Scientist: This site on bacterial ribosomal RNA small subunit methyltransferase E mixes greasy leucines and prolines with charged side chains and exposed backbone. How should a nanobody divide its surface between hydrophobic packing and polar pairing?

Colleague: We can compare mutants, though every structure and binding effect here is computed, and none is measured.

Scientist: The target sequence is: MHRFFIAPDVLRHDHIALTDEILRHMAVLRLARGAEILLLDGLGNLCHCRIDHLDRKSGSAMVLSRCTQQETAFPVELMQALPKADKMELVLQKGTELGITGFTPLQTSRSVPRLKPERETQRHQRWLRIIREAARQCRRPLLPSLAAIRPLDEALGQCRSELRLMLWEEGSQPLDAVLPERIPAGAAVLIGPEGGFSREEAETARQHGFVPVLFGPRILRSETAGFAAATILQYRYGDLAGRV

The starting nanobody is: QVQLVESGGGVVQPGRSLRLSCAASGSYYSPYIVGWYRQAPGKQRELVASIYTLEDATNYADSVKGRFTISRDNSKNTMYLQMNSLKPEDTAVYYCYAKVRDILGRGRYRLTDYWGQGTQVTVSS

Co-folded model of the target and the binder:
Amino acid sequence: MHRFFIAPDVLRHDHIALTDEILRHMAVLRLARGAEILLLDGLGNLCHCRIDHLDRKSGSAMVLSRCTQQETAFPVELMQALPKADKMELVLQKGTELGITGFTPLQTSRSVPRLKPERETQRHQRWLRIIREAARQCRRPLLPSLAAIRPLDEALGQCRSELRLMLWEEGSQPLDAVLPERIPAGAAVLIGPEGGFSREEAETARQHGFVPVLFGPRILRSETAGFAAATILQYRYGDLAGRV
Amino acid sequence: QVQLVESGGGVVQPGRSLRLSCAASGSYYSPYIVGWYRQAPGKQRELVASIYTLEDATNYADSVKGRFTISRDNSKNTMYLQMNSLKPEDTAVYYCYAKVRDILGRGRYRLTDYWGQGTQVTVSS
């Protein structure tokens, strides 16, 4: 059954007007009147619907049933220093598939500079579309959040996660020594840019309770490290362990 | 916890403008929905405007469309309501609203609604 995201206020109605984006997708998928679809608000609410009207520029669906799905992923915030080129898009796509629950892009001393406000807004909207597309494809009903770009110090001071990990070599501990046996409330993973954190930045993060760790013996690229950490955490504490 | 603090309310003449602000503090997590509600004396609280942040989609009550504009500055955790061409029927207490992910503990979380304390807007001659 095909899945589409739609705004929460639209999903409340028993007859739902389909958006232009959904109509274009339905045309590519060759869906017609009478087809059954799932409409999702990205907040865990799902509507099983039947298309009851469809023409070139408009369409509607009747709600057959409603349900709520809880997020099964363990809470993981990825605090990602802005990487070069379009690598943030890979972070968002793969992080979404692997269960990241929130993304916080960071400005650090060694990250790429921020864009002018207009271009930053456009980039943020593109990043949101990447997250939605990844979530649709992997059938994730609750969308991960995407914060505005924050200076590192601000993001560190606002962090509320119980388990705080920083990918940093100096003073690192084995991951098995850091990960608690009991499921923590949630985790934050701090990933530097291609050039890493400065020593001052790493010390500031440590002062905010971030424990330096490495993910195995090989050097991971900045864009790989975040969703690798998510995979480990979702296996240990979350939904990648499966239900056996 | 998230705290929401409104400002910018006051008394104005019909046809004038006001700009409300709402500053969020105490939360690292980006909200899923932000918005403004209002409550006139003897009436139920009603939606004025909202932003669904996961699509950057705005929604307005019919009574304010074309006159009010919701916006936000994510770098300051602040949202705004620009209220133009104010009418006496816009008189109300205006409340800032956010729906945010709260971590409950032990690998679970929920979406929680947060409200500001309200700011009075009075439109009278």

Numbering is sequential along each chain, with no antibody scheme. Is the mutant changing binder glutamate 55 to phenylalanine going to bind worse?

Colleague: No, it is predicted to bind better. In CDR2, Glu55 forms a salt bridge with target Arg132. Phe55 still lies against that arginine and also reaches target Phe5, Ile6, Ala7, Pro8 and Asp41. Broad packing seems to outweigh both the ion pair and the hydrogen bonds lost by binder Tyr52 and Asn59. This becomes the running best.

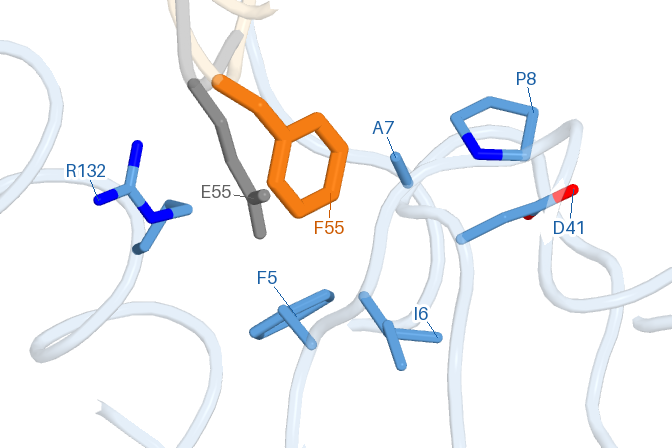
Glutamate 55 to phenylalanine near target Phe5, Pro8, Asp41 and Arg132, with the old side chain gray, the new one orange and target residues blue. Only one of the repeated predictions is pictured each time, with dashes for its possible hydrogen bonds; the text goes by what most predictions agree on, which may be fewer bonds.

Scientist: Does changing arginine 108 to methionine make the nanobody a weaker or stronger partner?

Colleague: Apparently neither, by prediction. This CDR3 arginine only grazes target Pro75 and Ala185, and methionine just brushes Pro75. Binder Tyr29 gains contact with target Glu77, but the removed charge seems to have little role. We keep Arg108.

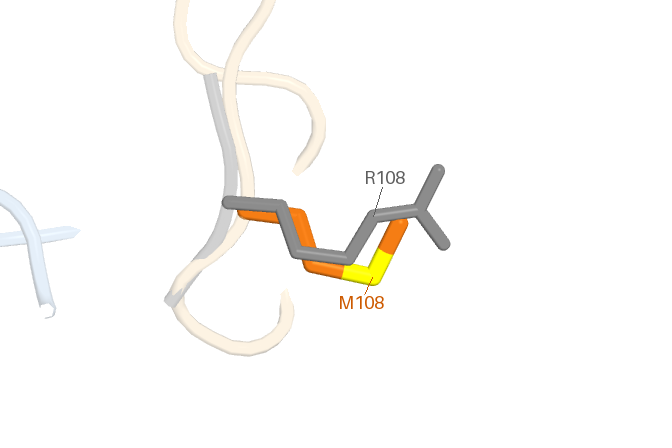
Arginine 108 to methionine, with no target residue close enough to draw.

Scientist: If we change binder tyrosine 109 to proline, do we lose affinity?

Colleague: Yes, predicted affinity falls. From CDR3, Tyr109 hydrogen-bonds to target Glu71 and rests against it, Pro75 and Leu142. Proline hardly reaches Glu71 and Ala73, and binder Phe55 loses target Ala7 and Pro8, despite new hydrogen bonds elsewhere. Proline probably covers too little surface and may constrain the loop. Tyr109 stays.

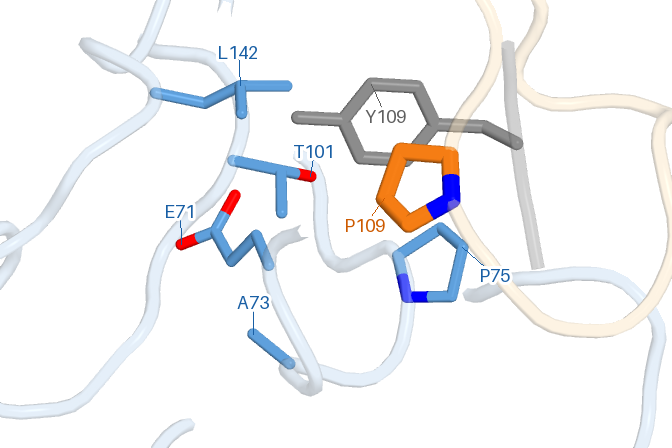
Tyrosine 109 to proline, with target Glu71, Ala73, Pro75 and Leu142.

Scientist: Does changing binder arginine 106 to isoleucine strengthen or weaken the complex?

Colleague: It does neither in the model. Both side chains at this CDR3 position skim target Ile183, Pro184 and Ala185. A hydrophobic group presumably gains little unless it is buried. Binder Ile33 regains contact with target Leu43, but the running best stands.

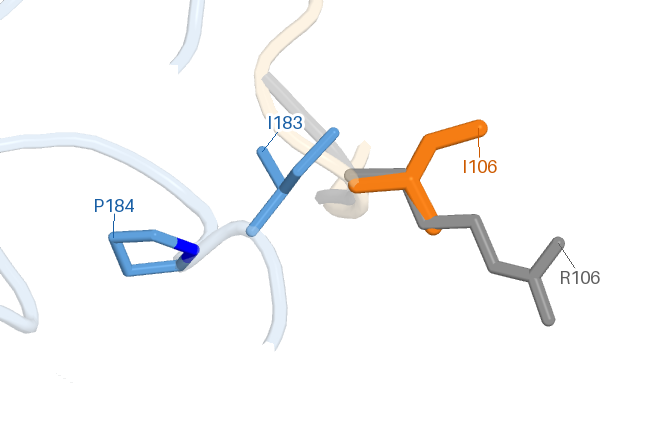
Arginine 106 to isoleucine, with target Ile183 and Pro184.

Scientist: Is the mutant changing leucine 54 to asparagine in CDR2 going to bind worse?

Colleague: No, better, the prediction says. Asn54 keeps leucine's backbone hydrogen bond to target Arg132 and its packing against Leu143, and adds a hydrogen bond to the backbone of Pro144. Binder Tyr32 and Leu111 also settle against target Leu142. A compact polar residue may suit this exposed backbone better than leucine does. Asn54 joins Phe55 in the running best.

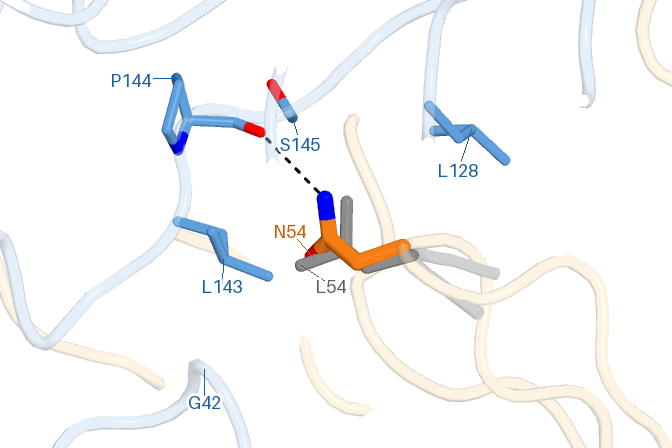
Leucine 54 to asparagine, with target Leu128, Leu143, Pro144 and Ser145.

Scientist: With arginine 101 to leucine and leucine 104 to valine, both in CDR3, is the nanobody a weaker or stronger partner?

Colleague: Stronger, it appears from the prediction. Binder Arg101 hydrogen-bonds to target Ser145 and the backbone of Thr101. Leucine gives up those bonds but stays against the threonine, while binder Tyr29 gains contact with target Glu77 and Thr101. Neither residue at binder position 104 holds a steady contact, and binder Arg106 moves near the like charge of target Arg182. Better packing around the threonine might explain the gain, but neither edit can take the credit alone. Both carry forward.

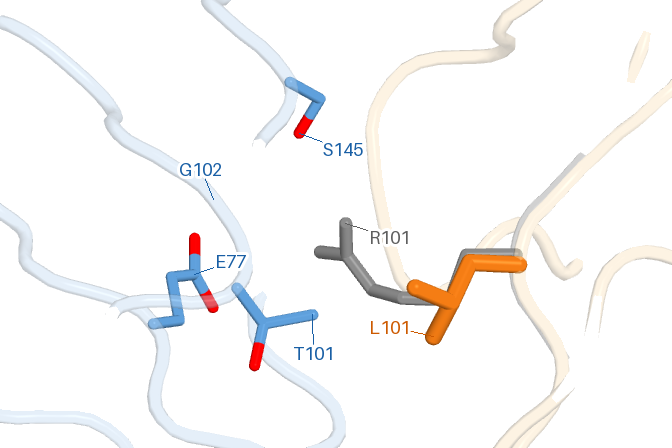
Arginine 101 to leucine, with target Glu77, Thr101, Gly102 and Ser145.

Scientist: If we change binder tyrosine 32 to glutamine, do we lose affinity?

Colleague: No, predicted affinity is kept. In CDR1, Tyr32 lies across target Leu43, Leu142, Leu143 and Ser145 and hydrogen-bonds to the Leu143 backbone. Glutamine retains only that bond and the Leu43 contact. Elsewhere, binder Gly26 gains a backbone hydrogen bond with target Arg160, and binder Arg106 pairs with target Glu162, which may compensate. We keep tyrosine.

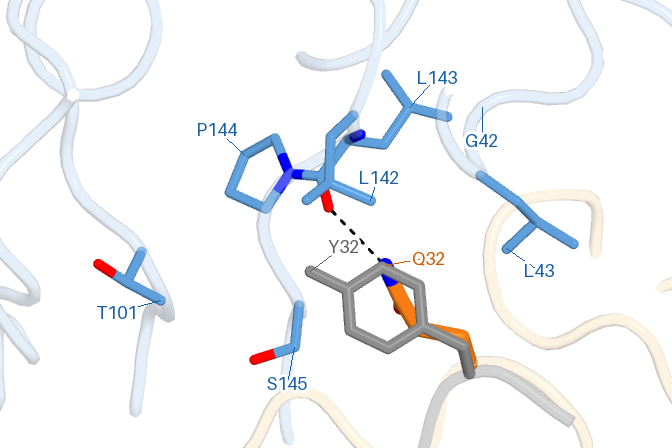
Tyrosine 32 to glutamine, with target Leu43, Leu142, Leu143 and Ser145.

Scientist: Does changing binder isoleucine 103 to proline strengthen or weaken the complex?

Colleague: Neither, as modelled. Ile103 in CDR3 sits against target Pro75 and Ala185, whereas proline only brushes Ala185. Binder Arg106 also leaves target Arg182, so relief from repulsion could offset the lost packing, or that packing may simply matter little. Ile103 remains.

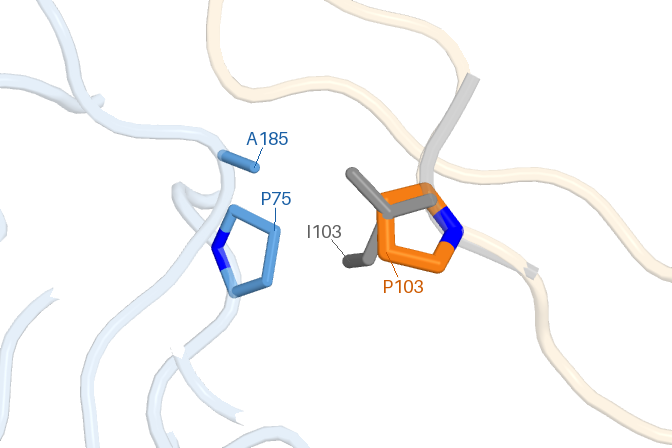
Isoleucine 103 to proline, with target Pro75 and Ala185.

Scientist: Is the mutant changing binder phenylalanine 55 to tyrosine going to bind worse?

Colleague: No, it is expected to bind about equally. Tyrosine keeps the ring's contacts, adds target Leu143, and hydrogen-bonds to the backbone of target Ile6 and Asp41. Those bonds may only repay the cost of stripping water from the hydroxyl, which suggests the ring does the main work. Phe55 stays.

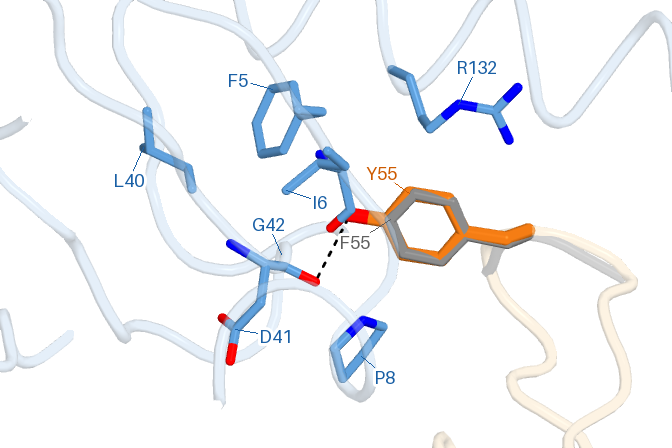
Phenylalanine 55 to tyrosine, with target Phe5, Ile6, Pro8, Asp41 and Arg132.

Scientist: Does changing asparagine 59 to lysine make the nanobody a weaker or stronger partner?

Colleague: Apparently neither, in the computed complex. Asn59 in CDR2 touches target Asp9, and lysine adds a salt bridge to it. Binder Arg106 also pairs with target Glu162. Water competes well for surface charges, which may be why these pairs bring no clear gain. We keep Asn59.

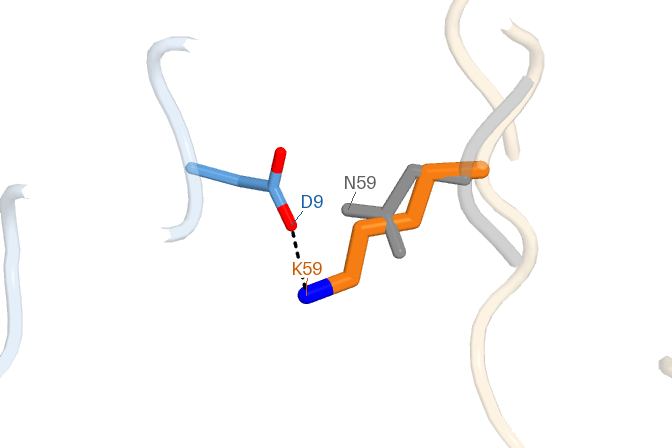
Asparagine 59 to lysine, with target Asp9.

Scientist: If we change binder tyrosine 32 to serine and leucine 101 to valine, do we lose affinity?

Colleague: Yes, modelled affinity falls. Serine scarcely reaches target Leu43 and gives up tyrosine's other contacts, including the bond to the Leu143 backbone. Valine loses its hold on target Thr101. Binder Tyr29 also slips off target Glu77 and Thr101, while binder Ser30 trades Ala147 for a hydrogen bond to Ser145. Shortening both side chains probably leaves this patch underfilled, though their shares can't be separated. Neither edit is kept.

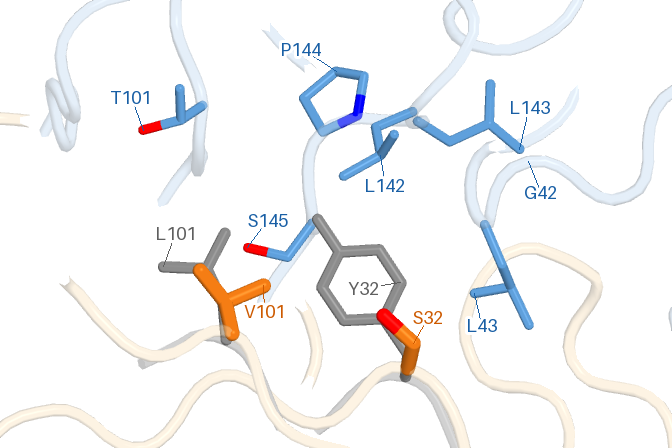
Tyrosine 32 to serine and leucine 101 to valine, with target Leu43, Thr101, Leu142 and Leu143.

Scientist: Does changing binder glycine 105 to isoleucine strengthen or weaken the complex?

Colleague: The prediction says it does neither. Gly105 in CDR3 grazes target Ala185, and isoleucine finds no lasting partner, so the added bulk probably faces solvent. Neighbouring Arg106 picks up target Glu162 and Pro184 without clear benefit. Glycine stays.

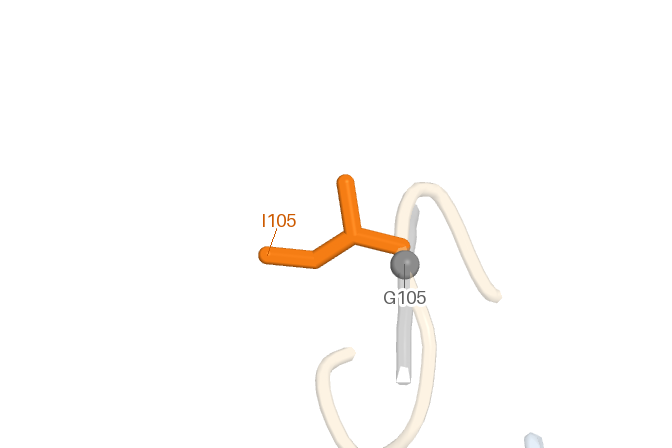
Glycine 105 to isoleucine, with no target residue near enough to draw.

Scientist: Is the mutant changing binder tyrosine 28 to threonine and tyrosine 109 to isoleucine going to bind worse?

Colleague: No, about equally, by prediction. In CDR1, threonine loses Tyr28's contact with target Arg160. Ile109 keeps target Glu71, Pro75 and Leu142, but it loses target Thr101, as do binder Tyr29 and Leu101. Since isoleucine holds the contacts that proline gave up, hydrophobic reach may matter more at 109 than an aromatic ring, although the paired edit blurs the comparison. Both tyrosines remain.

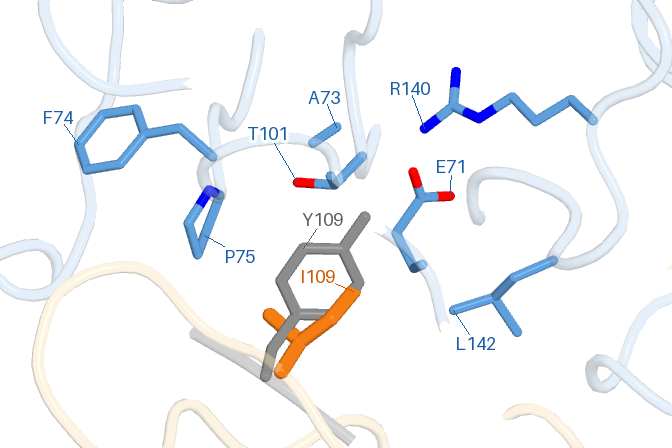
Tyrosine 109 to isoleucine, with target Glu71, Pro75, Thr101 and Leu142.

Scientist: Does changing tyrosine 32 to phenylalanine make the nanobody a weaker or stronger partner?

Colleague: Neither, it appears from the model. Phenylalanine still covers target Leu43, Leu143 and Ser145, but loses Leu142 and the hydrogen bond to the Leu143 backbone. Glutamine keeps that bond with less packing, so either feature may suffice. Tyr32 offers both and stays.

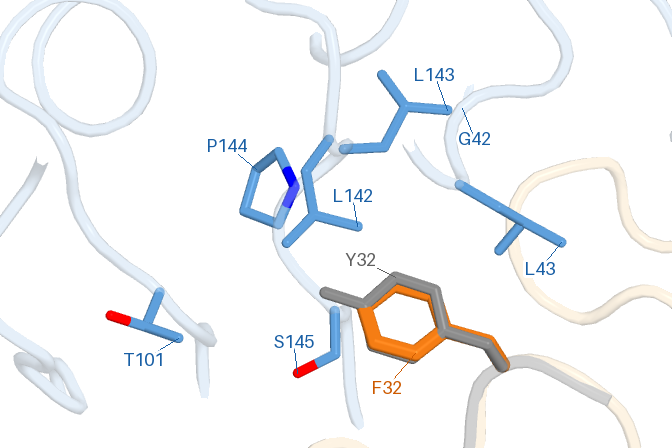
Tyrosine 32 to phenylalanine, with target Leu43, Leu142, Leu143 and Ser145.

Scientist: If we change binder asparagine 54 to serine, do we lose affinity?

Colleague: No, computed affinity holds. Serine keeps the backbone hydrogen bond to target Arg132 but loses the Leu143 contact and the bond to Pro144. That bond is therefore unlikely to explain asparagine's advantage over leucine on its own; being small and polar may count for more. We keep Asn54.

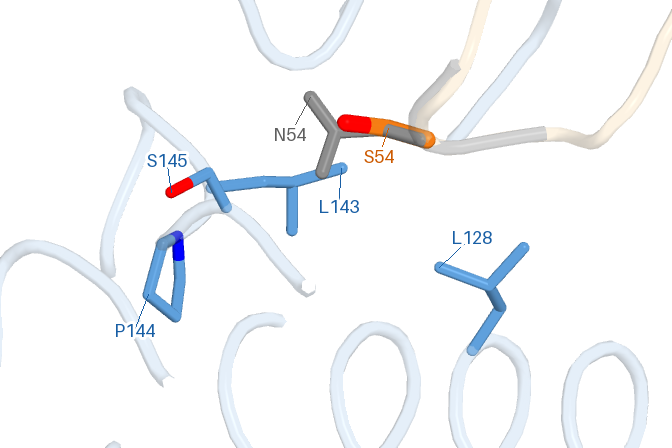
Asparagine 54 to serine, with target Leu128, Leu143, Pro144 and Ser145.

Scientist: Which design is best overall?

Colleague: The one carrying Asn54, Phe55, Leu101 and Val104. It is predicted to bind far better than the start, with a confidently modelled interface. Its sequence is: QVQLVESGGGVVQPGRSLRLSCAASGSYYSPYIVGWYRQAPGKQRELVASIYTNFDATNYADSVKGRFTISRDNSKNTMYLQMNSLKPEDTAVYYCYAKVLDIVGRGRYRLTDYWGQGTQVTVSS

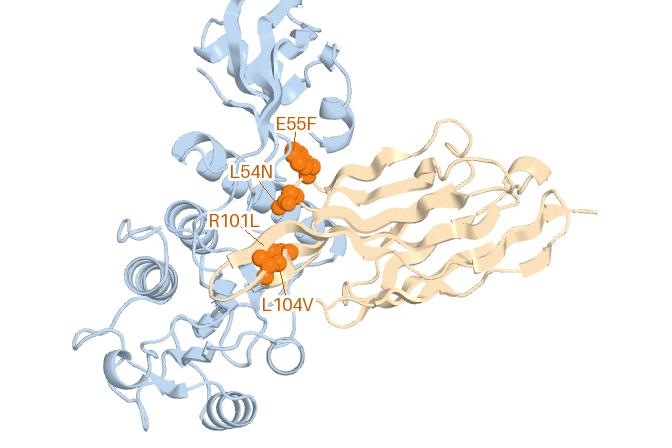
The whole final complex, with the target pale blue, the binder pale orange and side chains that differ from the start as orange spheres.

Scientist: So what does this target want from a binder?

Colleague: The predictions favor an aromatic ring at binder position 55, spanning target Phe5 to Pro8, Asp41 and Arg132, with a small polar residue beside it at 54. Position 32 suits a side chain long enough to rest on target Leu43 and reach Leu143, and 109 suits a sizeable hydrophobic one against Pro75 and Leu142. Leucine at 101 is favored in combination with valine at 104.

They argue against proline at 109 and against shrinking 32 and 101 together. Extra salt bridges, or hydrophobic side chains at the lightly engaged positions 105, 106 and 108, bring no predicted gain.